An antibody Fv against a reverse transcriptase zinc-binding domain protein

A helical arginine, met by both chains of an antibody Fv, marks this site on a reverse transcriptase zinc-binding domain-containing protein from the PACMAD clade. Nothing here is measured in a laboratory: every structure is predicted, and every effect is judged by computation.

The target sequence, possibly one domain of the protein, is: MECQTSISGDASSGQYSSKSTYDMLFLGSTSFGAFERVWKSWAPSKCSFFLWLAMHSRCWTADRLAKRGLPHPIACPLCDQEEETIQHLLISCVFARQFWYLLLRRSGLPNLSPDNALCSLKDWWSRAVEKVPRDLQSGFNSLVILGAWSLWRHRNDCVFNGRSPSLASVLTLAGDELRMWCLAGAKRLNLLSAVVFVFDPG

The starting Fv is: VH: EVQLVESGGGLVQPGGSLRLSCAASGFTLDGIEMNWVRQAPGKGLEWVGFIVSFGPYTTTEYSTSVKGRFTISRDNSKNTLYLQMNSLRAEDTAVYYCARTEKYSMYKFWGQGTLVTVSS VL: DIQMTQSPSSLSASVGDRVTITCRASSSVLSVHWYQQKPGKAPKLLIYDTSSLESGVPSRFSGSGSGTDYTLTISSLQPEDFATYYCQQNYFLPPTFGQGTKLEIK

Co-folded model of the target and the binder:
């Protein structure tokens, strides 16, 4: 299986705010279910757009920089074990898998972290949501967007600000985002917040 | 075929130590939450703790009744889970099972159990 | 910790009887799992996520409930159903089991 195959091209922030950008993204290789999960779930627009780019492997990770001959890190900035692709960063990376486990386990959901056989965000998400009770699926989808956004932010902090990877830091970041999204009106996500704990119990 | 086989049970005096093993086959332990569950003679089931690892990252949790005395570990090269029990007490007398967490956090696969008896 | 309280603690019944076992959680849980255990054997999963039958489990077993109150029902007892039954929540840590319900031949 070619789990980390990416489509070559530019991730063009700014240009994606139009209706024609919407049509272009919808016409890609993405299924209708994935479209609904990304765009119909409660999340800030920037986070939904990030997730959409990630599902199409259009984020600026080291593998895309290497294909263009640009300077790039050799290995994943979070695990330092494998080449960075967006699918690795979010799903198959041992750091990411530990983060998903802690976030989802402590959110009161069944153990749904990516297993070692899954290699894409789209495949993992579609399988995981089927295992979530129906009345919690909407909140779960928002939590997936939130979790992926938190990993991306932490990855950028490591790459651009020289920070060492820290599960405690990314879980704190996710918890703060969860609190802010719930205050801003994420009611279905808030159904999960009653059981969510910060990674550090102290 | 998923199989779990516990071993290492026996008779031990209070204050003693014992290490249990759970040999897993049909799957690899990486990314799999594995539990120890015990059952005192004639009593119900009691969760003891679990371990999950993703490469170098490991998470363990323990029941309050054993925290500080018991340690769960694993050896990936042997695909084996361990329960190190220290400062054993009479109330630790039980059959000890290992169990694999499945989706929905249910336990589908269990070992046959190994008996630990703590008596003077 | 969430306490799971089963009732009755024991029960005598005849082959063909309908049996209902209840499980009450000390606070709301999302779902409950049910296990059957025969003497000298490991527990066997019967019902997961409140009402889903595990593969190979006879359809005479059923589960229902929500919030704090859950039930396991055996619609027509068979000789092989005489065992001890446990409910479990594993939505909140630590995982907790009910005290068990022993089902005996009358």
């Amino acid at each position: 299986m070619e789990c980390q195959t990416s489509i070559s091209g530019d991730a063009s922030s700014g240009q994606y705010s139009s209706k024609s950008t919407y049509d272009m993204l919808f016409l890609g290789s993405t299924s209708f279910g994935a479209f609904e999960r990304v765009w119909k779930s409660w999340a800030p627009s920037k986070c939904s757009f990030f997730l959409w780019l990630a599902m199409h492997s259009r984020c600026w990770t080291a593998d895309r920089l290497a294909k263009r001959g640009l300077p790039h890190p050799i290995a994943c900035p979070l695990c330092d074990q494998e080449e960075e692709t967006i699918q690795h960063l979010l799903i198959s990376c041992v750091f990411a898998r530990q983060f998903w486990y802690l976030l989802l386990r402590r959110s009161g959901l069944p153990n749904l972290s990516p297993d070692n056989a899954l290699c894409s965000l789209k495949d993992w998400w579609s399988r995981a949501v089927e295992k979530v009770p129906r009345d919690l699926q909407s909140g779960f989808n928002s939590l997936v967007i939130l979790g992926a956004w938190s990993l991306w932010r932490h990855r950028n902090d490591c790459v651009f600000n020289g920070r060492s990877p820290s599960l405690a830091s990314v879980l704190t970041l996710a918890g703060d985002e969860l609190r802010m999204w719930c205050l801003a009106g994420a009611k279905r996500l808030n159904l999960l917040s009653a059981v969510v704990f910060v990674f550090d119990p102290g | 075929e998923v199989q779990l086989v516990e071993s290492g049970g026996g008779l031990v005096q209070p204050g003693g130590s014992l290490r249990l093993s759970c040999a897993a086959s049909g799957f690899t332990l990486d990314g799999i939450e594995m539990n120890w569950v015990r059952q005192a003679p004639g009593k119900g089931l009691e969760w003891v703790g679990f371990i999950v690892s993703f490469g170098p990252y490991t998470t363990t949790e323990y029941s309050t009744s054993v925290k500080g005395r018991f340690t769960i570990s694993r050896d990936n090269s042997k695909n084996t889970l361990y329960l190190q029990m220290n400062s054993l007490r009479a109330e630790d007398t039980a059959v000890y099972y290992c169990a694999r967490t499945e989706k929905y956090s249910m336990y589908k696969f269990w070992g046959q159990g190994t008996l630990v008896t703590v008596s003077s | 910790d969430i306490q799971m309280t089963q009732s009755p603690s024991s029960l005598s019944a005849s082959v063909g009887d309908r049996v209902t076992i209840t499980c009450r959680a000390s606070s709301s849980v999302l779902s409950v799992h049910w296990y059957q255990q025969k003497p000298g054997k490991a527990p066997k999963l019967l019902i997961y996520d409140t009402s889903s039958l595990e593969s190979g489990v006879p359809s005479r077993f059923s589960g229902s409930g929500s919030g704090t109150d859950y039930t396991l029902t055996i619609s027509s007892l068979q000789p092989e159903d005489f065992a001890t039954y446990y409910c479990q929540q594993n939505y909140f840590l630590p995982p907790t089991f009910g005290q068990g319900t022993k089902l005996e031949i009358k």

Numbering is sequential along each chain. Binder residues and changes are labelled VH or VL; unlabelled residues belong to the target.

The arginine, R105, forms a salt bridge with VH E33 and hydrogen bonds with VL N90, while VL L93 rests against it. Along the same helix, VH V52, VH F54, VH Y57 and VH T59 cover a surface formed by V94, R97, Q98 and Y101, and VH D30 pairs with R97. This design is the first lead, and each variant is built on the current lead and compared with it.

VH Y104P, in CDR-H3, appears beneficial to predicted binding. The tyrosine lies against K131, whereas the proline only grazes N111, and the Fv shifts. VH F54 and VH Y57 gain hydrogen bonds to Q98 and the L78 backbone, although the VH D30 salt bridge opens. The benefit probably comes from reseating the Fv around a smaller, more rigid residue. This variant becomes the current lead.

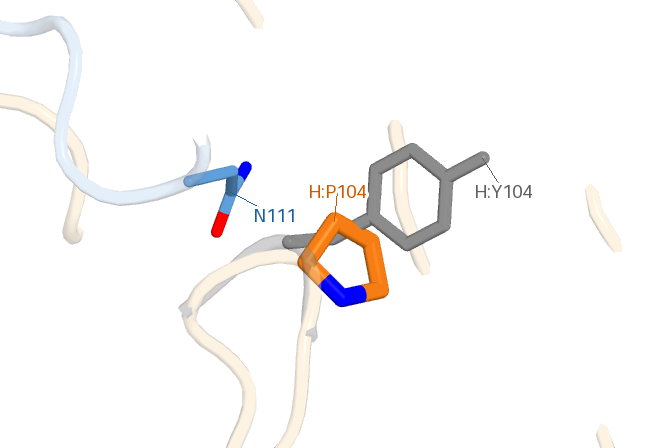
VH Y104P near N111, with the old binder laid onto the new pose, the old side chain gray, the new one orange and target residues blue. Here and below, any dashes link polar atoms that lie close in one sampled model; some don't hold up in repeat predictions, and the text doesn't count them.

The VL F92W variant shows reduced binding in the model. In CDR-L3, the phenylalanine touches G108 and V195; the tryptophan keeps G108 but trades V195 for S107. The larger ring may fit less well against the nonpolar valine.

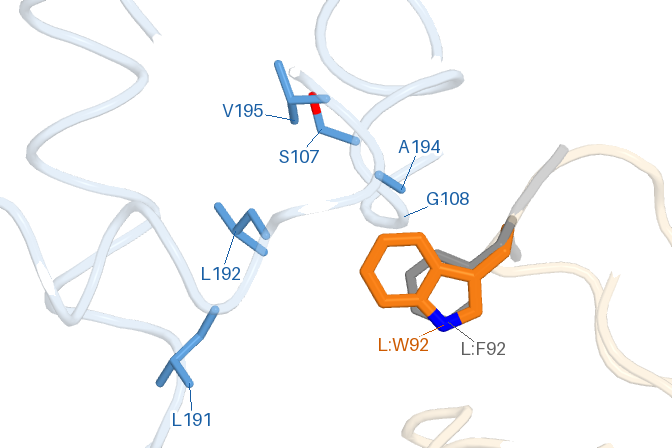
VL F92W with S107, G108 and V195.

Between VH P104F and the current lead, a large predicted advantage goes to the lead. The phenylalanine reaches K131 and P133, the pose shifts, and the hydrogen bonds that arrived with proline disappear, while the VH D30 salt bridge returns. Both aromatic residues tried here touch K131 and trail proline, suggesting that a bulky ring holds the Fv in a less favorable position.

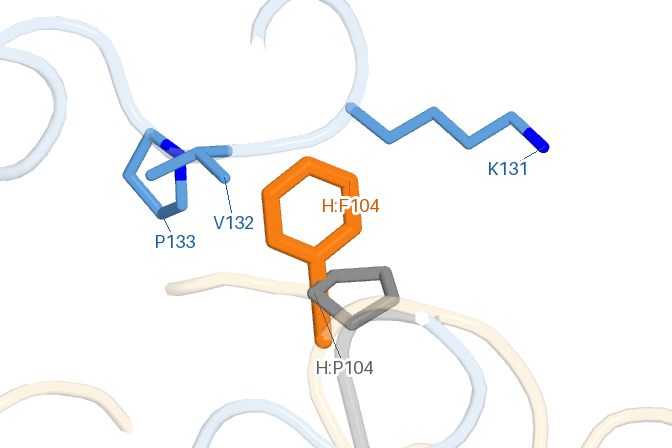
VH P104F with K131 and P133, the old binder laid onto the new pose.

The binder bearing VH S105K is predicted to hold the target far less well than the current lead. This CDR-H3 serine hydrogen-bonds to N111 through its backbone. With lysine, the model cannot place the Fv reliably, so the cause is uncertain, though a long, charged side chain may be hard to accommodate here.

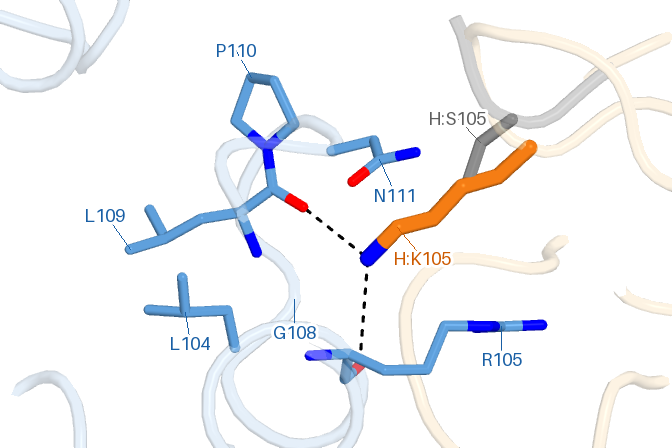
VH S105K with R105, P110 and N111.

VH F50Y appears inconsequential for predicted binding. The CDR-H2 phenylalanine rests against R105, while the tyrosine contacts Y101 and hydrogen-bonds to it. One interaction seems to offset the other, and the lead keeps phenylalanine.

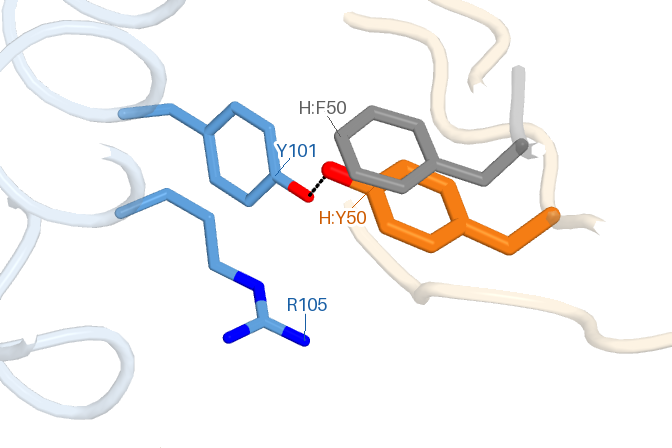
VH F50Y with Y101 and R105.

The VH F54Y/VL L93S variant shows greatly reduced computed binding. In the lead, VH F54 lies across R97, Q98 and Y101, and VL L93 flanks R105. Both replacements add polarity at close contacts, but the variant has no dependable pose, and their effects cannot be separated.

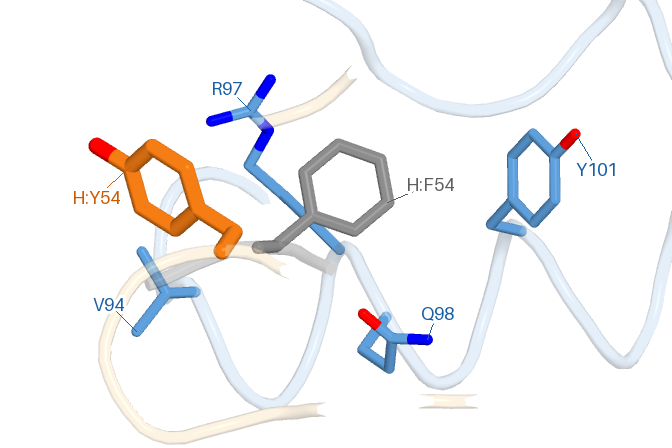
VH F54Y with R97, Q98 and Y101, the variant laid onto the earlier design's pose.

Setting VH T59I against the current lead gives the lead the predicted advantage. The CDR-H2 threonine hydrogen-bonds to Q98 and touches L102. Isoleucine touches Q98, Y101 and L102 but has no hydroxyl to offer, and VH F54 also loses its bond to Q98. Added nonpolar contact and new backbone bonds elsewhere apparently fail to compensate.

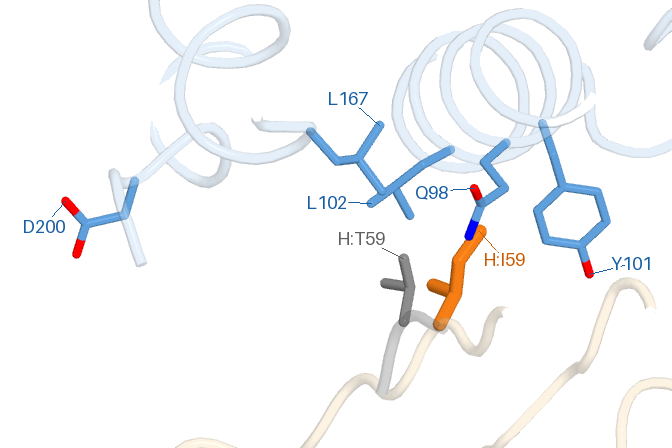
VH T59I with Q98, Y101 and L102.

The binder bearing VL L30R/Y91L is predicted to hold the target far better than the current lead. In CDR-L1, the old leucine only brushes G108, L109, P133 and L136. The arginine settles against G108 and L136 and hydrogen-bonds to the backbone of S107 and G108, where carbonyl oxygens are natural partners for its guanidinium group. In CDR-L3, the tyrosine contacts P110; its leucine replacement contacts both L109 and P110 and bonds to R105 through its backbone.

Elsewhere, VH D30 regains R97 and the VH G31 backbone bonds to N111, while the hydrogen bonds of VH F54 and VH Y57 lapse. This comparison cannot divide the credit between the changes, and both pass into the new lead.

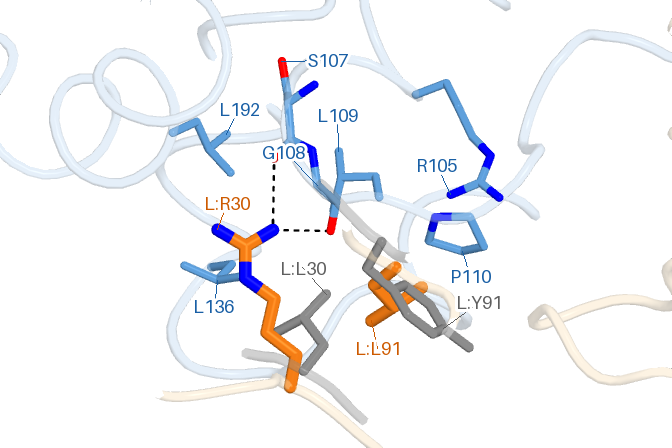
VL L30R/Y91L with R105, S107, G108, L109, P110 and L136.

VH D30H appears strongly detrimental to predicted binding. The CDR-H1 aspartate forms a salt bridge with R97, which the largely neutral histidine scarcely reaches, and the neighboring VH G31 loses its bond to N111. Although an earlier lead did without this bridge, the present arrangement seems to rely on it.

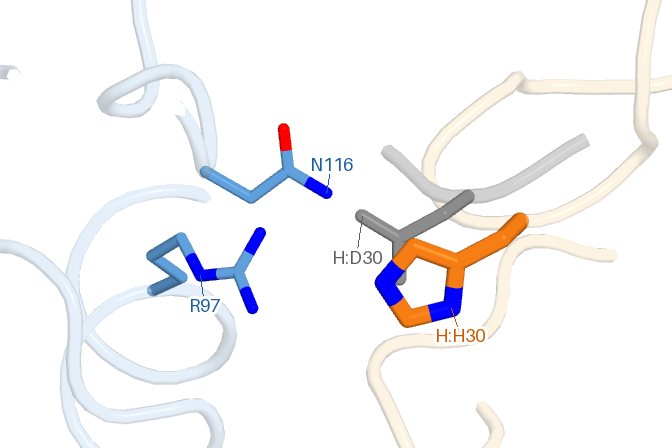
VH D30H with R97 and N116.

The VH G31L/VL N90W variant shows much weaker modelled binding. VH L31 keeps the glycine's backbone bond to N111 and adds contact with D115. VL W90 lies against G108, giving up the asparagine's hydrogen bonds to R105. The Fv shifts and loses the R97 salt bridge. The missing bonds to R105 are a plausible cause, but either change could contribute.

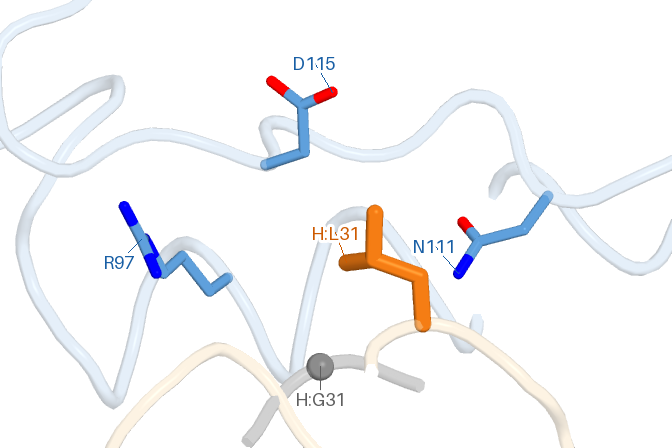
VH G31L with R97, N111 and D115.

Between VL R30K and the current lead, the predicted advantage lies with the lead. Lysine retains the positive charge and the L136 contact but loses the bonds to the S107 and G108 backbone. Charge alone seems insufficient without the reach and broad hydrogen-bonding edge of arginine.

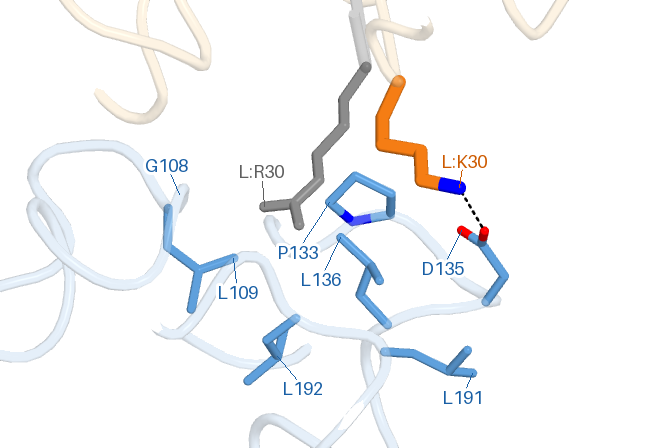
VL R30K with G108 and L136.

The binder bearing VL R30D/F92G is expected to hold the target far less well than the current lead. Aspartate cannot donate the arginine's hydrogen bonds, and glycine removes the ring that meets G108 and V195. No trustworthy pose emerges, and neither change can be singled out.

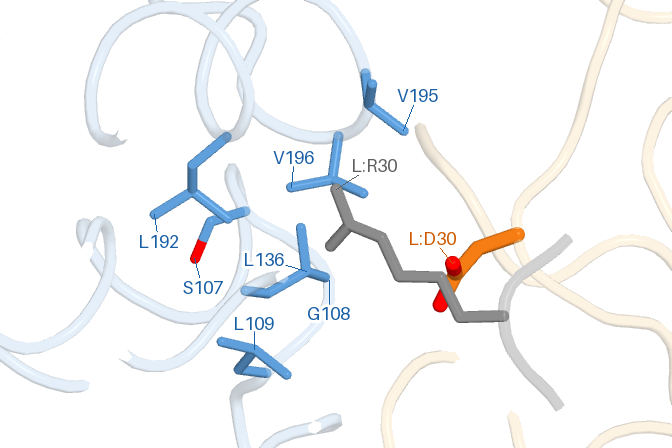
VL R30D with S107, G108, L136 and V195.

VL L93P appears highly detrimental to computed binding. The CDR-L3 leucine flanks R105, whereas proline touches F197 instead, and the VH G31 bond to N111 is lost. Proline may cover the arginine poorly or distort the loop that engages it.

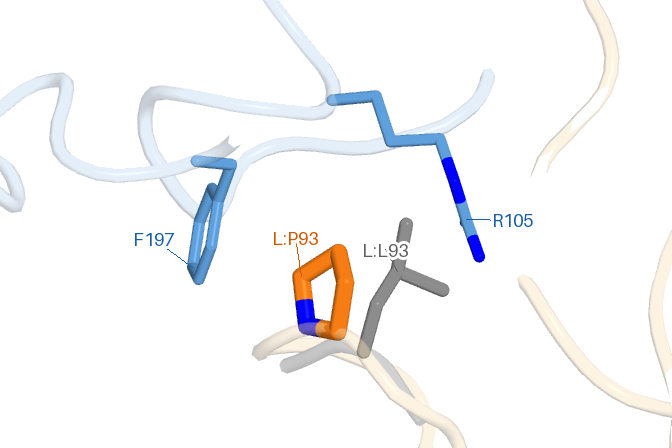
VL L93P with R105 and F197.

The VL N90Y variant shows sharply reduced predicted binding. Asparagine engages R105 through both backbone and side chain; with tyrosine, the model finds no convincing placement. Together with the tryptophan variant, this suggests that a large ring cannot replace the compact amide.

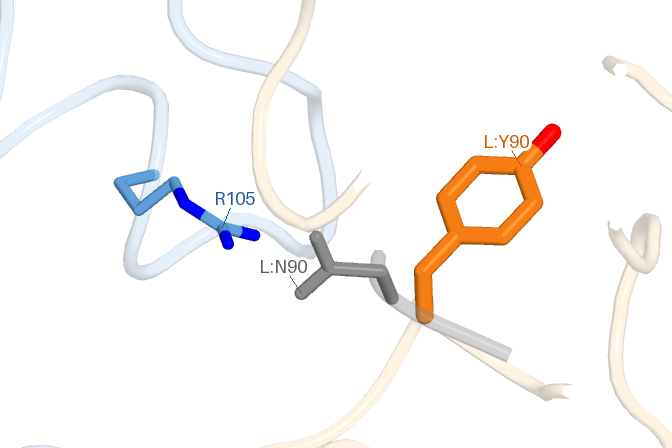
VL N90Y with R105, the variant laid onto the earlier design's pose.

Setting VH V52Y/VL L93P against the current lead gives the lead a large predicted advantage. The CDR-H2 valine touches Y101, and tyrosine extends that contact to Q98. The proline stays against R105 this time, yet the R97 salt bridge and the VH G31 bond to N111 are lost. Because VL L93P already fares badly alone, the effect of the tyrosine remains unclear.

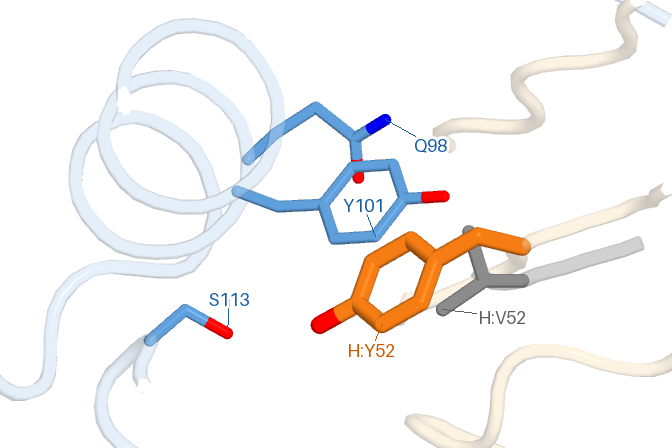
VH V52Y with Q98, Y101 and S113.

The binder bearing VL R30M is predicted to hold the target far less well than the current lead. Methionine lies against P133 and L136 but forms none of the arginine's hydrogen bonds to the target backbone, and several VH contacts loosen despite a new salt bridge from VH E61 to R106. As with lysine, touching L136 appears insufficient without those bonds.

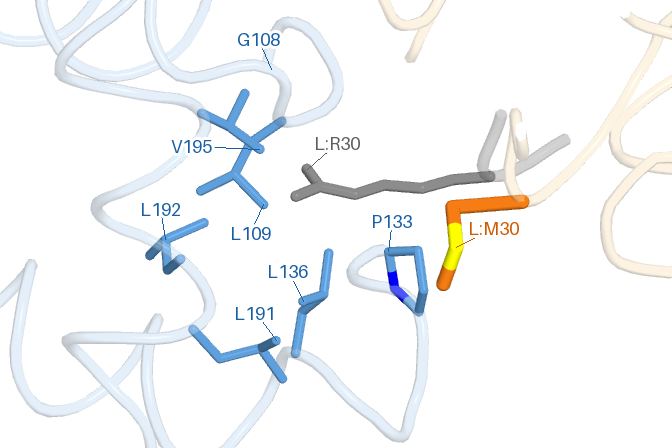
VL R30M with G108, P133 and L136.

The best design overall carries VH Y104P and VL L30R/Y91L. Its interface is modelled with confidence, and its predicted binding is far better than that of the starting Fv.

Its sequence is: VH: EVQLVESGGGLVQPGGSLRLSCAASGFTLDGIEMNWVRQAPGKGLEWVGFIVSFGPYTTTEYSTSVKGRFTISRDNSKNTLYLQMNSLRAEDTAVYYCARTEKPSMYKFWGQGTLVTVSS VL: DIQMTQSPSSLSASVGDRVTITCRASSSVRSVHWYQQKPGKAPKLLIYDTSSLESGVPSRFSGSGSGTDYTLTISSLQPEDFATYYCQQNLFLPPTFGQGTKLEIK

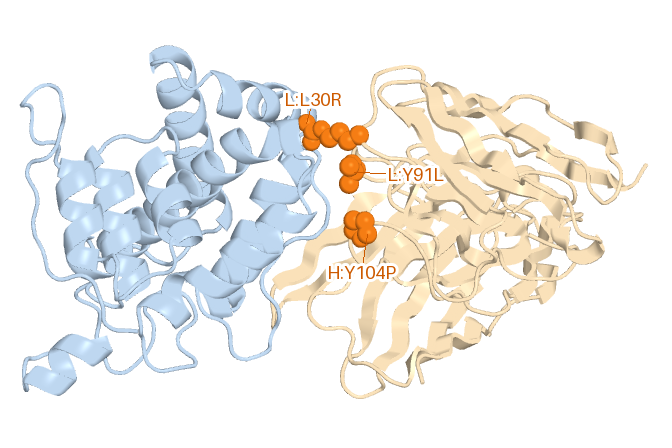
The whole final complex, with the target pale blue, the binder pale orange and the side chains that differ from the start as orange spheres.

The predictions favor a binder that surrounds R105 with a compact amide at VL 90, leucine at VL 93 and the acidic VH E33, the last never varied. Along the helix, they favor an acid at VH 30 for R97, a hydroxyl at VH 59 for Q98, and either phenylalanine or tyrosine at VH 50. VH V52, VH F54 and VH Y57 supply further cover, though none is tested alone.

Around the adjoining loop, the model prefers arginine at VL 30 to bond with the S107 and G108 backbone, accompanied by leucine at VL 91 against L109 and P110. It also prefers phenylalanine at VL 92 against V195 and proline at VH 104. It disfavors large rings at VH 104 and VL 90, tryptophan at VL 92, lysine at VH 105, proline at VL 93, and giving up the hydrogen bonds at VH 59 or VL 30 for nonpolar contact.